# Antibody Fv design against a Pseudomonas DUF3081 domain-containing protein

Target sequence (residues written without a prefix): MASLKLYTYWGKWMTFDFTDRQLLSLKRHIDSDGDSTIQIGGYAFRCIQGHLYFSNGGIPGKYYFDTPLSEIMTLIDQALAAKA

Starting Fv (heavy chain H: and light chain L:, each numbered sequentially): VH: QVQLQQSDAELVKPGASVKISCKASGYTSYSLIMHWAKQKPEQGLEWIGYIDLDKGTTKYNEKFKGKATLTADKSSSTAYMQLNSLTSEDSAVYFCKRGSAVHWGQGTTLTVSS VL: DIQMTQSPASLSVSVGETVTITCRASENIDYQLAWYQQKQGKSPQLLVYAAYQLNDGVPSRFSGSGSGTQYSLKINSLQSEDFGSYYCQHADLFSPTFGGGTRLEIK

A model of the two together, with the target as the first chain:
Amino acid sequence: MASLKLYTYWGKWMTFDFTDRQLLSLKRHIDSDGDSTIQIGGYAFRCIQGHLYFSNGGIPGKYYFDTPLSEIMTLIDQALAAKA
Amino acid sequence: QVQLQQSDAELVKPGASVKISCKASGYTSYSLIMHWAKQKPEQGLEWIGYIDLDKGTTKYNEKFKGKATLTADKSSSTAYMQLNSLTSEDSAVYFCKRGSAVHWGQGTTLTVSS
Amino acid sequence: DIQMTQSPASLSVSVGETVTITCRASENIDYQLAWYQQKQGKSPQLLVYAAYQLNDGVPSRFSGSGSGTQYSLKINSLQSEDFGSYYCQHADLFSPTFGGGTRLEIK
């Protein structure tokens, strides 16, 4: 389990406690051509216009993270590298 | 915590140019997109455009093409907006804003006086 | 770019009344809507995000509603501190257009 912490457009940090397999799946999805939805940890993720969107988080609609895709990739790599 | 500090109020003559700055400080995991907005006295907010502080990529509201030029200094995390050929219609408060809905600069008042 | 049409442009209402402000998008924005309050001389402050969600510290007398192209902000039991200007915004990172604003005056 590693924590991925992403900043929402409404000024809150969302923390996702994902396995290494889940983080790698998200990383591969971000690297893909991006129009499909992936289900990870009960959330739906999709890349739209260079941003990560999530849904199925208990509120209607799809919402972007203010954290840009390049930083999300860095954060995933950091989370995979964390041993504790 | 992100803080956006804008440059001081400006009083300028018609026909001049002005350059307004917006310095970002704080944690760096936020979007590098910096937006600018205009608000004339007792009027609404108008989106001017954005600059990507890392890539230098810009997008402008069509109304402001030719009026506004957005630049950035990545090493100082500072965005700049230059306004050219100033007229009384350019007198306004100008805000910078990050991609987040909660991170706004304090505003810079521009007064263009003949 | 998506156009945001906000109404009314101004309201004059008494403390204790209920106010509804509306915002129409030129195309479906799928709950990607924010509401801001702005006091004179201040930066806008986020009231509602994701069309429905109250920002932290916002009183429960505020509520957002709507879907698709039609959204509303409702203020129940208006208080004297609620006067000011209100804006909707398409919550888009690259083309975040504003509604024209609503000036709310207490009277």

None of these binders has been made or assayed; all structures and binding effects are computed predictions.

## 1. H:Y30F

Predicted affinity after H:Y30F, with the starting design as reference, is about the same. In CDR-H1, the tyrosine packs against target Y7 and W13. Phenylalanine keeps the Y7 contact and loses W13, while H:A101 picks up packing on Y9. The hydroxyl appears to contribute little, and the starting design remains the current lead.

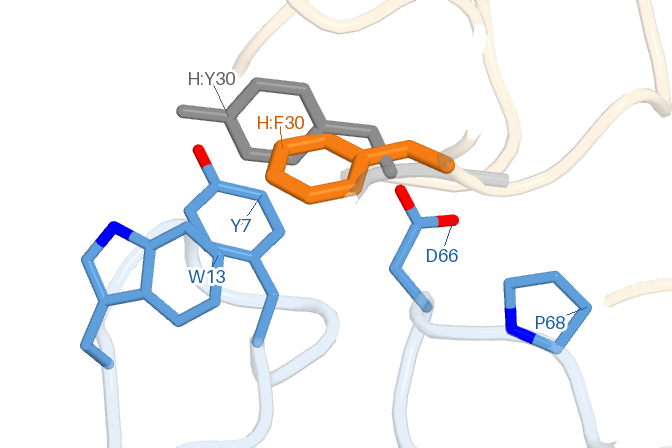
H:Y30F beside target Y7, W13, D66 and P68, with the old side chain gray, the new one orange and target residues blue. Each close-up shows one of several predicted models, with close polar atoms joined by dashes; only those that persist from model to model count as bonds in the text.

## 2. H:S31Y, L:Y31F, L:Y49H, L:N55S

The predicted verdict on H:S31Y, L:Y31F, L:Y49H and L:N55S together is greatly reduced binding. In the current lead, H:S31 of CDR-H1 hydrogen-bonds through its backbone to target D66, and L:Y31 of CDR-L1 rests on P60 and G61. Framework residue L:Y49 packs on Y9 and W10 and hydrogen-bonds to W10, which L:N55 only grazes.

The variant has no reliable modelled pose and is dropped. Crowding near D66 or a smaller ring beside W10 could be responsible, but the effects cannot be separated.

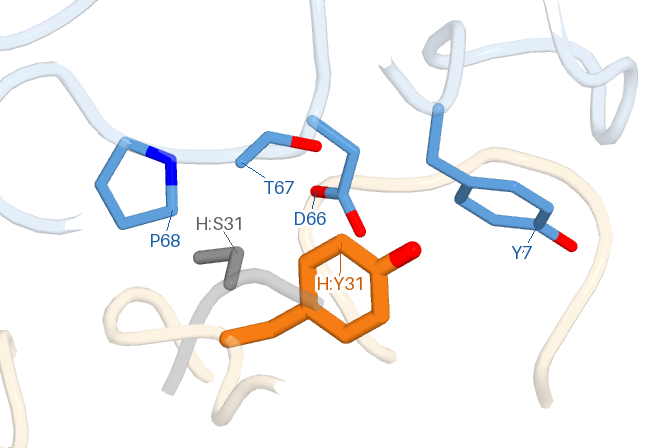
H:S31Y with target Y7, D66, T67 and P68.

## 3. H:G99A

This variant carries H:G99A in CDR-H3. Predicted outcome: gain of affinity. Alanine keeps glycine's backbone hydrogen bond to target Y64. Nearby, H:A101 gains packing on Y9, and H:S100 loses its backbone hydrogen bond to D66.

The methyl group makes no new target contact, and the same Y9 packing appears in variant 1 without benefit, so the contacts leave the gain unexplained. Alanine may steady the loop by restricting its backbone. The variant becomes the current lead.

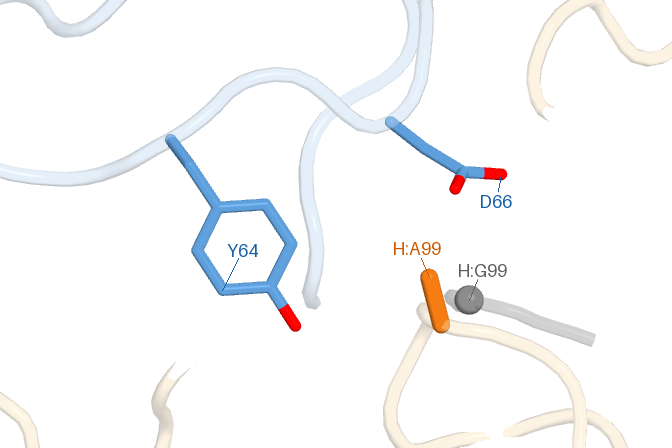
H:G99A with target Y64 and D66.

## 4. H:S100W, L:D30H, L:F94L

Expected affinity for the target after H:S100W, L:D30H and L:F94L: sharply reduced. Before mutation, H:S100 in CDR-H3 lies at the edge of contact with target Y7, Y9 and D66. L:D30 in CDR-L1 brushes G61 and K62, and L:F94 in CDR-L3 packs against Q49.

No dependable pose emerges. Tryptophan may be too bulky for the space around H:S100, although either light-chain mutation could contribute. None is kept.

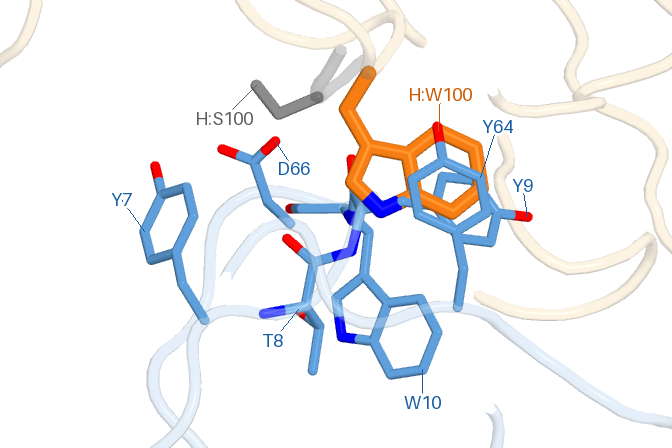
H:S100W, laid onto the earlier design's pose, with target Y7, T8, Y9, W10, Y64 and D66.

## 5. H:I33L

The modelled grip of the H:I33L variant on the target loosens. This CDR-H1 isoleucine makes only glancing contact with target H51, and leucine makes no stable contact at all. The hydrogen bond from L:Q32 to the K62 backbone also disappears.

Moving the side-chain branch point may shift how the loops sit together, which would let a marginal residue affect contacts on the other chain. Isoleucine stays.

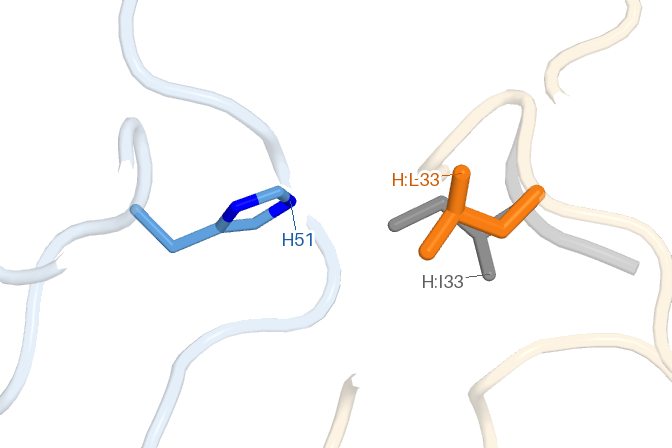
H:I33L with target H51.

## 6. L:Y49D

Relative to the current lead, predicted affinity following L:Y49D decreases steeply. The framework tyrosine lies against target Y9 and W10, whereas the aspartate variant cannot be placed on the target with confidence.

Because this is a lone mutation, the loss can be assigned to the position. A short, charged side chain probably cannot replace a broad ring against these aromatics, and would be costly to bury there. Tyrosine is retained.

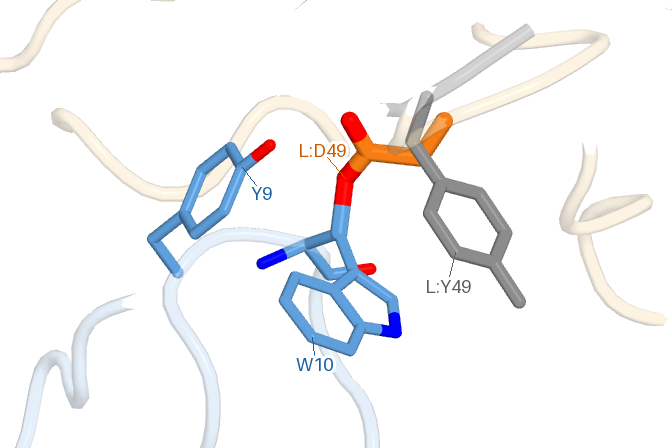
L:Y49D with target Y9 and W10.

## 7. H:Y30T, H:A99N, H:A101P

For H:Y30T, H:A99N and H:A101P combined, the computed verdict is much weaker binding. In the current lead, H:Y30 packs on target W13 and T67, and the H:A99 backbone hydrogen-bonds to Y64. H:A101, also in CDR-H3, packs on Y9 and pairs with it backbone to backbone.

The model settles on no convincing complex. Proline lacks an amide hydrogen and constrains the chain, so it could disrupt the Y9 pairing, but it is not tested alone. The set is discarded.

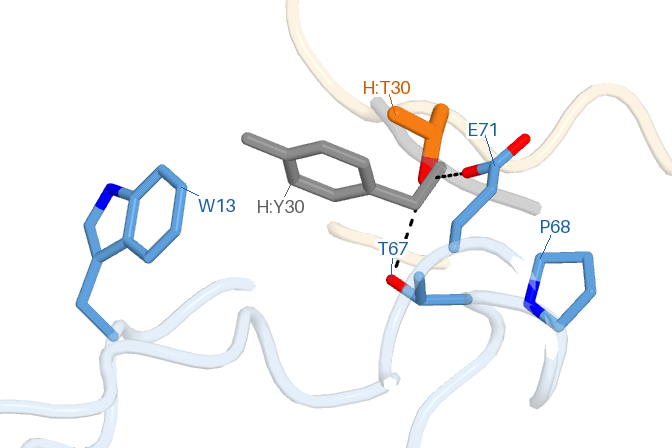
H:Y30T with target W13, T67, P68 and E71.

## 8. H:S29I, H:S31D, H:A99L, L:D56E

This variant combines H:S29I, H:S31D, H:A99L and L:D56E. Predicted outcome: a large loss of affinity. Beforehand, H:S29 in CDR-H1 has no lasting target contact, while H:S31 and H:A99 make backbone hydrogen bonds to D66 and Y64, respectively. L:D56 in CDR-L2 forms a salt bridge with K12.

The variant's pose is unresolved. Aspartate at H:31 might repel D66, and leucine might overfill the space at H:99; neither explanation is isolated. The current lead stands.

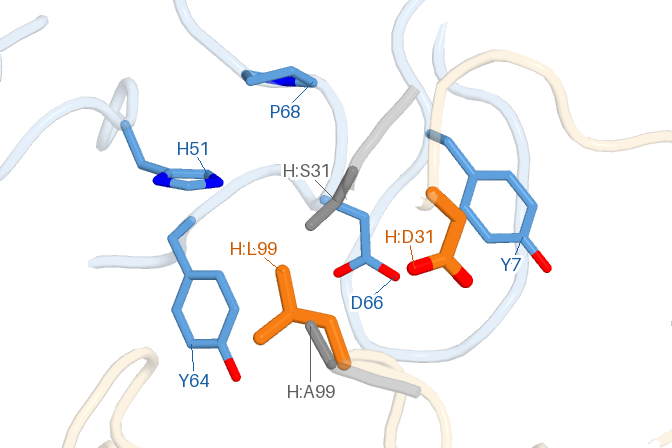
H:S31D and H:A99L with target Y7, H51, Y64, D66 and P68.

## 9. L:F94Y

Predicted affinity for the target after L:F94Y: reduced. Phenylalanine at this CDR-L3 position packs on target Q49. Tyrosine instead packs on H51 and hydrogen-bonds to it, while L:Q32 loses its bond to the K62 backbone.

A new hydrogen bond does not guarantee a net gain. Accommodating the hydroxyl may draw the ring, and the light chain with it, into a less favorable position. Phenylalanine stays.

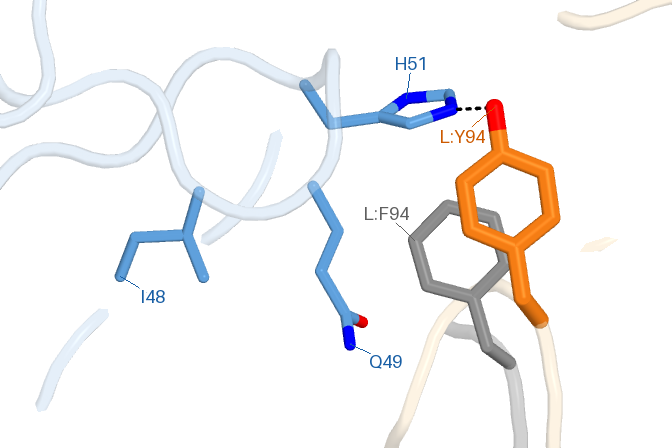
L:F94Y with target I48, Q49 and H51.

## 10. L:L93P

With L:L93P, the Fv's hold on the target is predicted to loosen. The CDR-L3 leucine packs against target H51 and Y64. Proline keeps both and adds Y53, while H:V102 gains contact with W10 and L:F94 with H51.

These added contacts do not account for the decline. Proline may strain the loop or fill the site less snugly than leucine. The mutation is not carried forward.

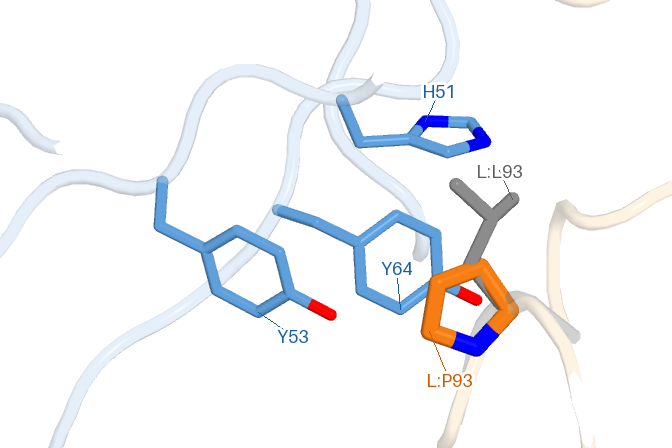
L:L93P with target H51, Y53 and Y64.

## 11. H:S31G, L:D30G, L:Y49M, L:D56E

Following H:S31G, L:D30G, L:Y49M and L:D56E, predicted affinity falls far below that of the current lead. The original residues supply backbone pairing with target D66 (H:S31), a light touch on G61 and K62 (L:D30), packing on Y9 and W10 (L:Y49), and the K12 salt bridge (L:D56).

No trustworthy pose is found. Losing the ring at L:49 is a plausible cause given variant 6, and the glycines may also make their loops too flexible. All four mutations are dropped.

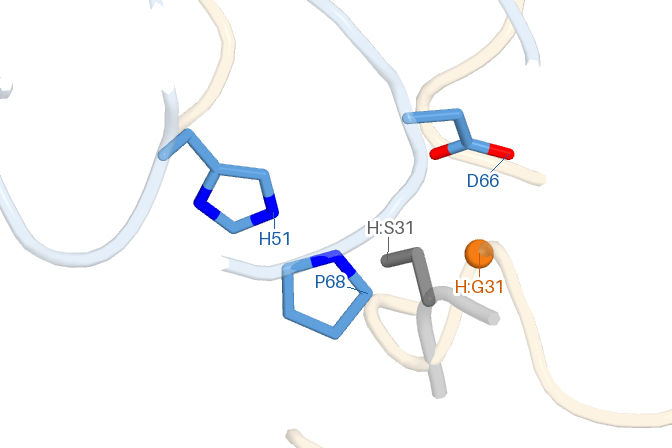
H:S31G with target H51, D66 and P68.

## 12. H:S31D, H:S100G, L:A91S

The predicted verdict on H:S31D, H:S100G and L:A91S is severely reduced binding. In the current lead, H:S31 sits against target D66, H:S100 skims Y7, Y9 and D66, and L:A91 in CDR-L3 packs on Y9.

The binding mode is again uncertain. As in variant 8, an acid beside D66 is a possible cause, though a looser CDR-H3 or a polar group against Y9 could also matter. The current lead is unchanged.

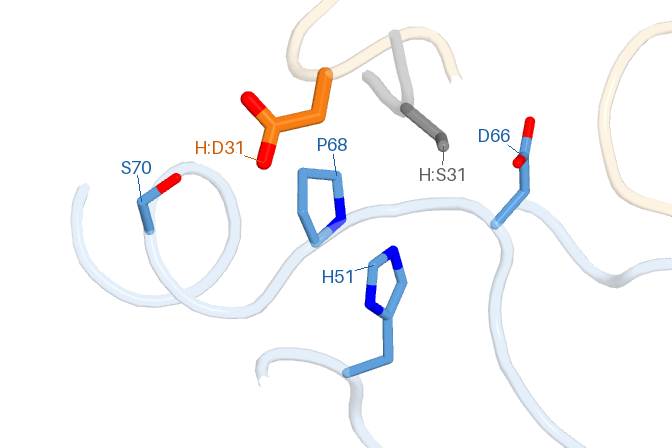
H:S31D, laid onto the earlier design's pose, with target H51, D66, P68 and S70.

## 13. H:S29Y, H:S100D, L:Y31Q, L:A50G

Here the mutations are H:S29Y, H:S100D, L:Y31Q and L:A50G. Predicted outcome: gain of affinity. H:Y29 reaches target W13 and E71, where serine had no stable contact. H:D100 turns serine's marginal contacts into packing on Y7 and Y9 and a hydrogen bond to Y7, despite lying near the like-charged D66.

L:Q31 trades tyrosine's packing on P60 and G61 for I59 and K62, and hydrogen-bonds to K62. In CDR-L2, L:G50 gives up alanine's Y63 contact, keeps the backbone bond to Y9 and adds one to K62. Elsewhere, H:V102 meets W10, L:D30 takes over I59 from L:Q53, and L:Q32 switches from the K62 backbone to that of G61.

Added aromatic packing and a closer polar fit around K62 may both help, but the credit belongs to the set. This variant becomes the current lead.

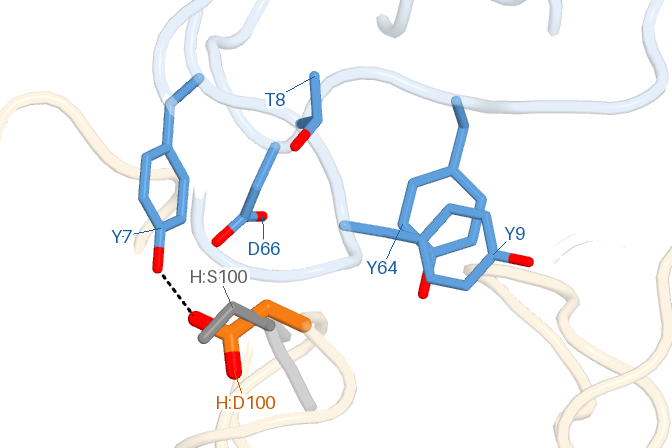
H:S100D with target Y7, T8, Y9, Y64 and D66.

## 14. H:Y30I, H:S31L, L:Q31V, L:G50W

Computed affinity for the target after H:Y30I, H:S31L, L:Q31V and L:G50W: greatly reduced. In the current lead, H:Y30 packs on target Y7 and W13, and H:S31 touches H51 and hydrogen-bonds to D66. L:Q31 hydrogen-bonds to K62, and the L:G50 backbone to Y9 and K62.

The variant yields no credible pose. Leucine and valine cannot make side-chain hydrogen bonds, and tryptophan may obstruct the close approach that glycine allows. Their shares of the loss are unknown, and none of the four is kept.

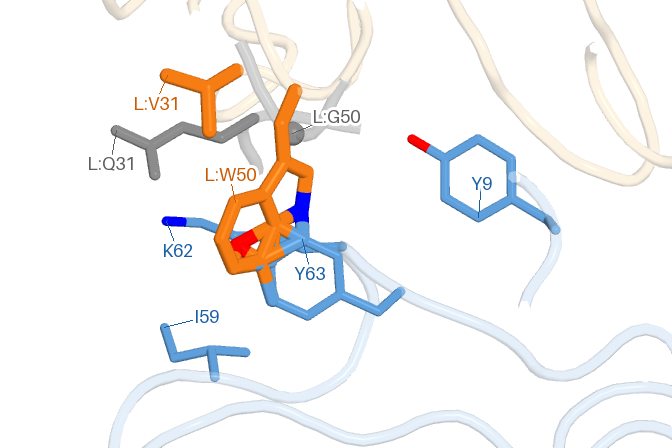
L:G50W and L:Q31V with target Y9, I59, K62 and Y63.

## 15. L:D30E

The predicted grip of the L:D30E variant loosens. Aspartate packs on target I59, whereas the longer glutamate forms a salt bridge and a backbone-to-backbone hydrogen bond with K62. Its neighbor L:Q31 loses both I59 and its own K62 hydrogen bond, touching G61 instead, and H:Y30 loses W13.

The new salt bridge seems to come at the expense of a better existing arrangement. Aspartate stays.

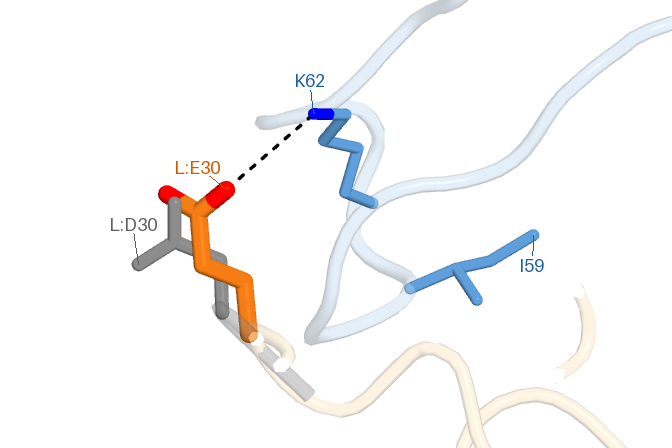
L:D30E with target I59 and K62.

## 16. H:Y30R, H:M34I, L:Y52S

Predicted affinity following H:Y30R, H:M34I and L:Y52S increases over the current lead. Arginine keeps tyrosine's packing on target Y7, gives up W13, and packs against D66 in a salt bridge. H:Y29 gains a backbone hydrogen bond to T67. Position H:34 in CDR-H1 has no stable target contact before or after, and L:Y52S in CDR-L2 removes a faint contact with K62.

A positive charge near D66 and H:D100 plausibly eases their repulsion, although indirect effects of the other mutations cannot be excluded. All three are carried forward.

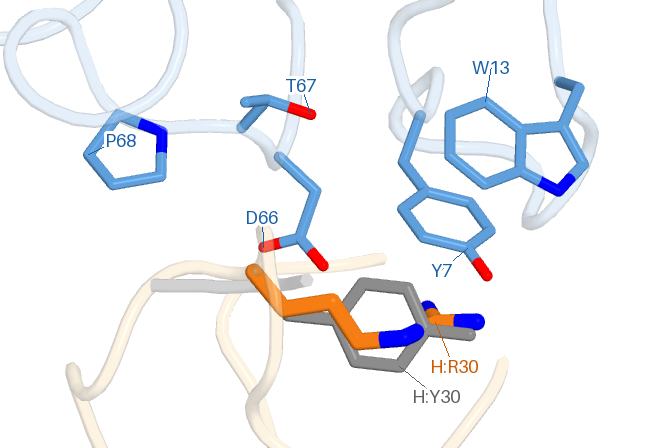
H:Y30R with target Y7, W13, D66, T67 and P68.

## Final design

Variant 16 is the best overall, with a confidently modelled interface and far stronger predicted binding than the start. It carries H:S29Y, H:Y30R, H:M34I, H:G99A, H:S100D, L:Y31Q, L:A50G and L:Y52S.

Final sequence: VH: QVQLQQSDAELVKPGASVKISCKASGYTYRSLIIHWAKQKPEQGLEWIGYIDLDKGTTKYNEKFKGKATLTADKSSSTAYMQLNSLTSEDSAVYFCKRADAVHWGQGTTLTVSS VL: DIQMTQSPASLSVSVGETVTITCRASENIDQQLAWYQQKQGKSPQLLVYGASQLNDGVPSRFSGSGSGTQYSLKINSLQSEDFGSYYCQHADLFSPTFGGGTRLEIK

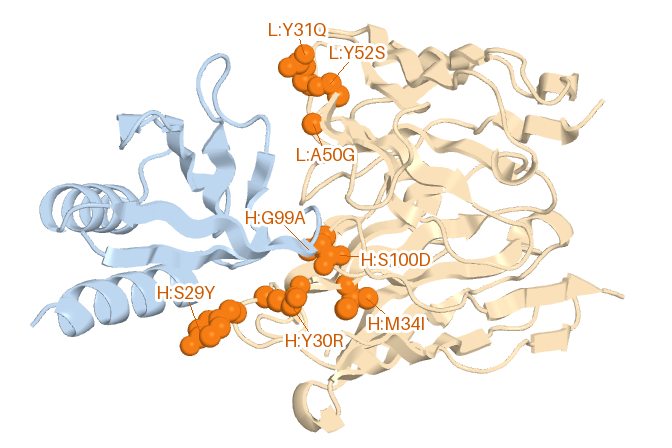
The whole final complex, with the target pale blue, the binder pale orange and side chains that differ from the start as orange spheres.

## What the target wants from a binder

The predictions favor aromatic and nonpolar cover for target Y9 and W10. L:Y49 has the most direct support, and is joined by L:L46, L:A91, H:A101 and H:V102. Small residues suit the backbone hydrogen bonds to Y9 (H:A101, L:G50), Y64 (H:A99) and D66 (H:S31). Every variant replacing H:S31 fares much worse, though always with other mutations present.

Around these anchors, the models favor tyrosine at H:29 against W13, E71 and L75, arginine at H:30 beside D66, aspartate at H:100 against Y9, and glutamine at L:31 for K62. Each of these is supported only as part of a set. L:D56 keeps its salt bridge with K12. In CDR-L3, L:L93 covers H51 and Y64, and L:F94 covers I48, Q49 and Y53.

The predictions argue against aspartate at L:49, proline at L:93, and even the conservative swaps H:I33L, L:F94Y and L:D30E. More tentatively, they disfavor bulk at H:31, H:99, H:100 and L:50, and an acid at H:31. An added hydrogen bond or salt bridge is best judged together with the contacts it displaces.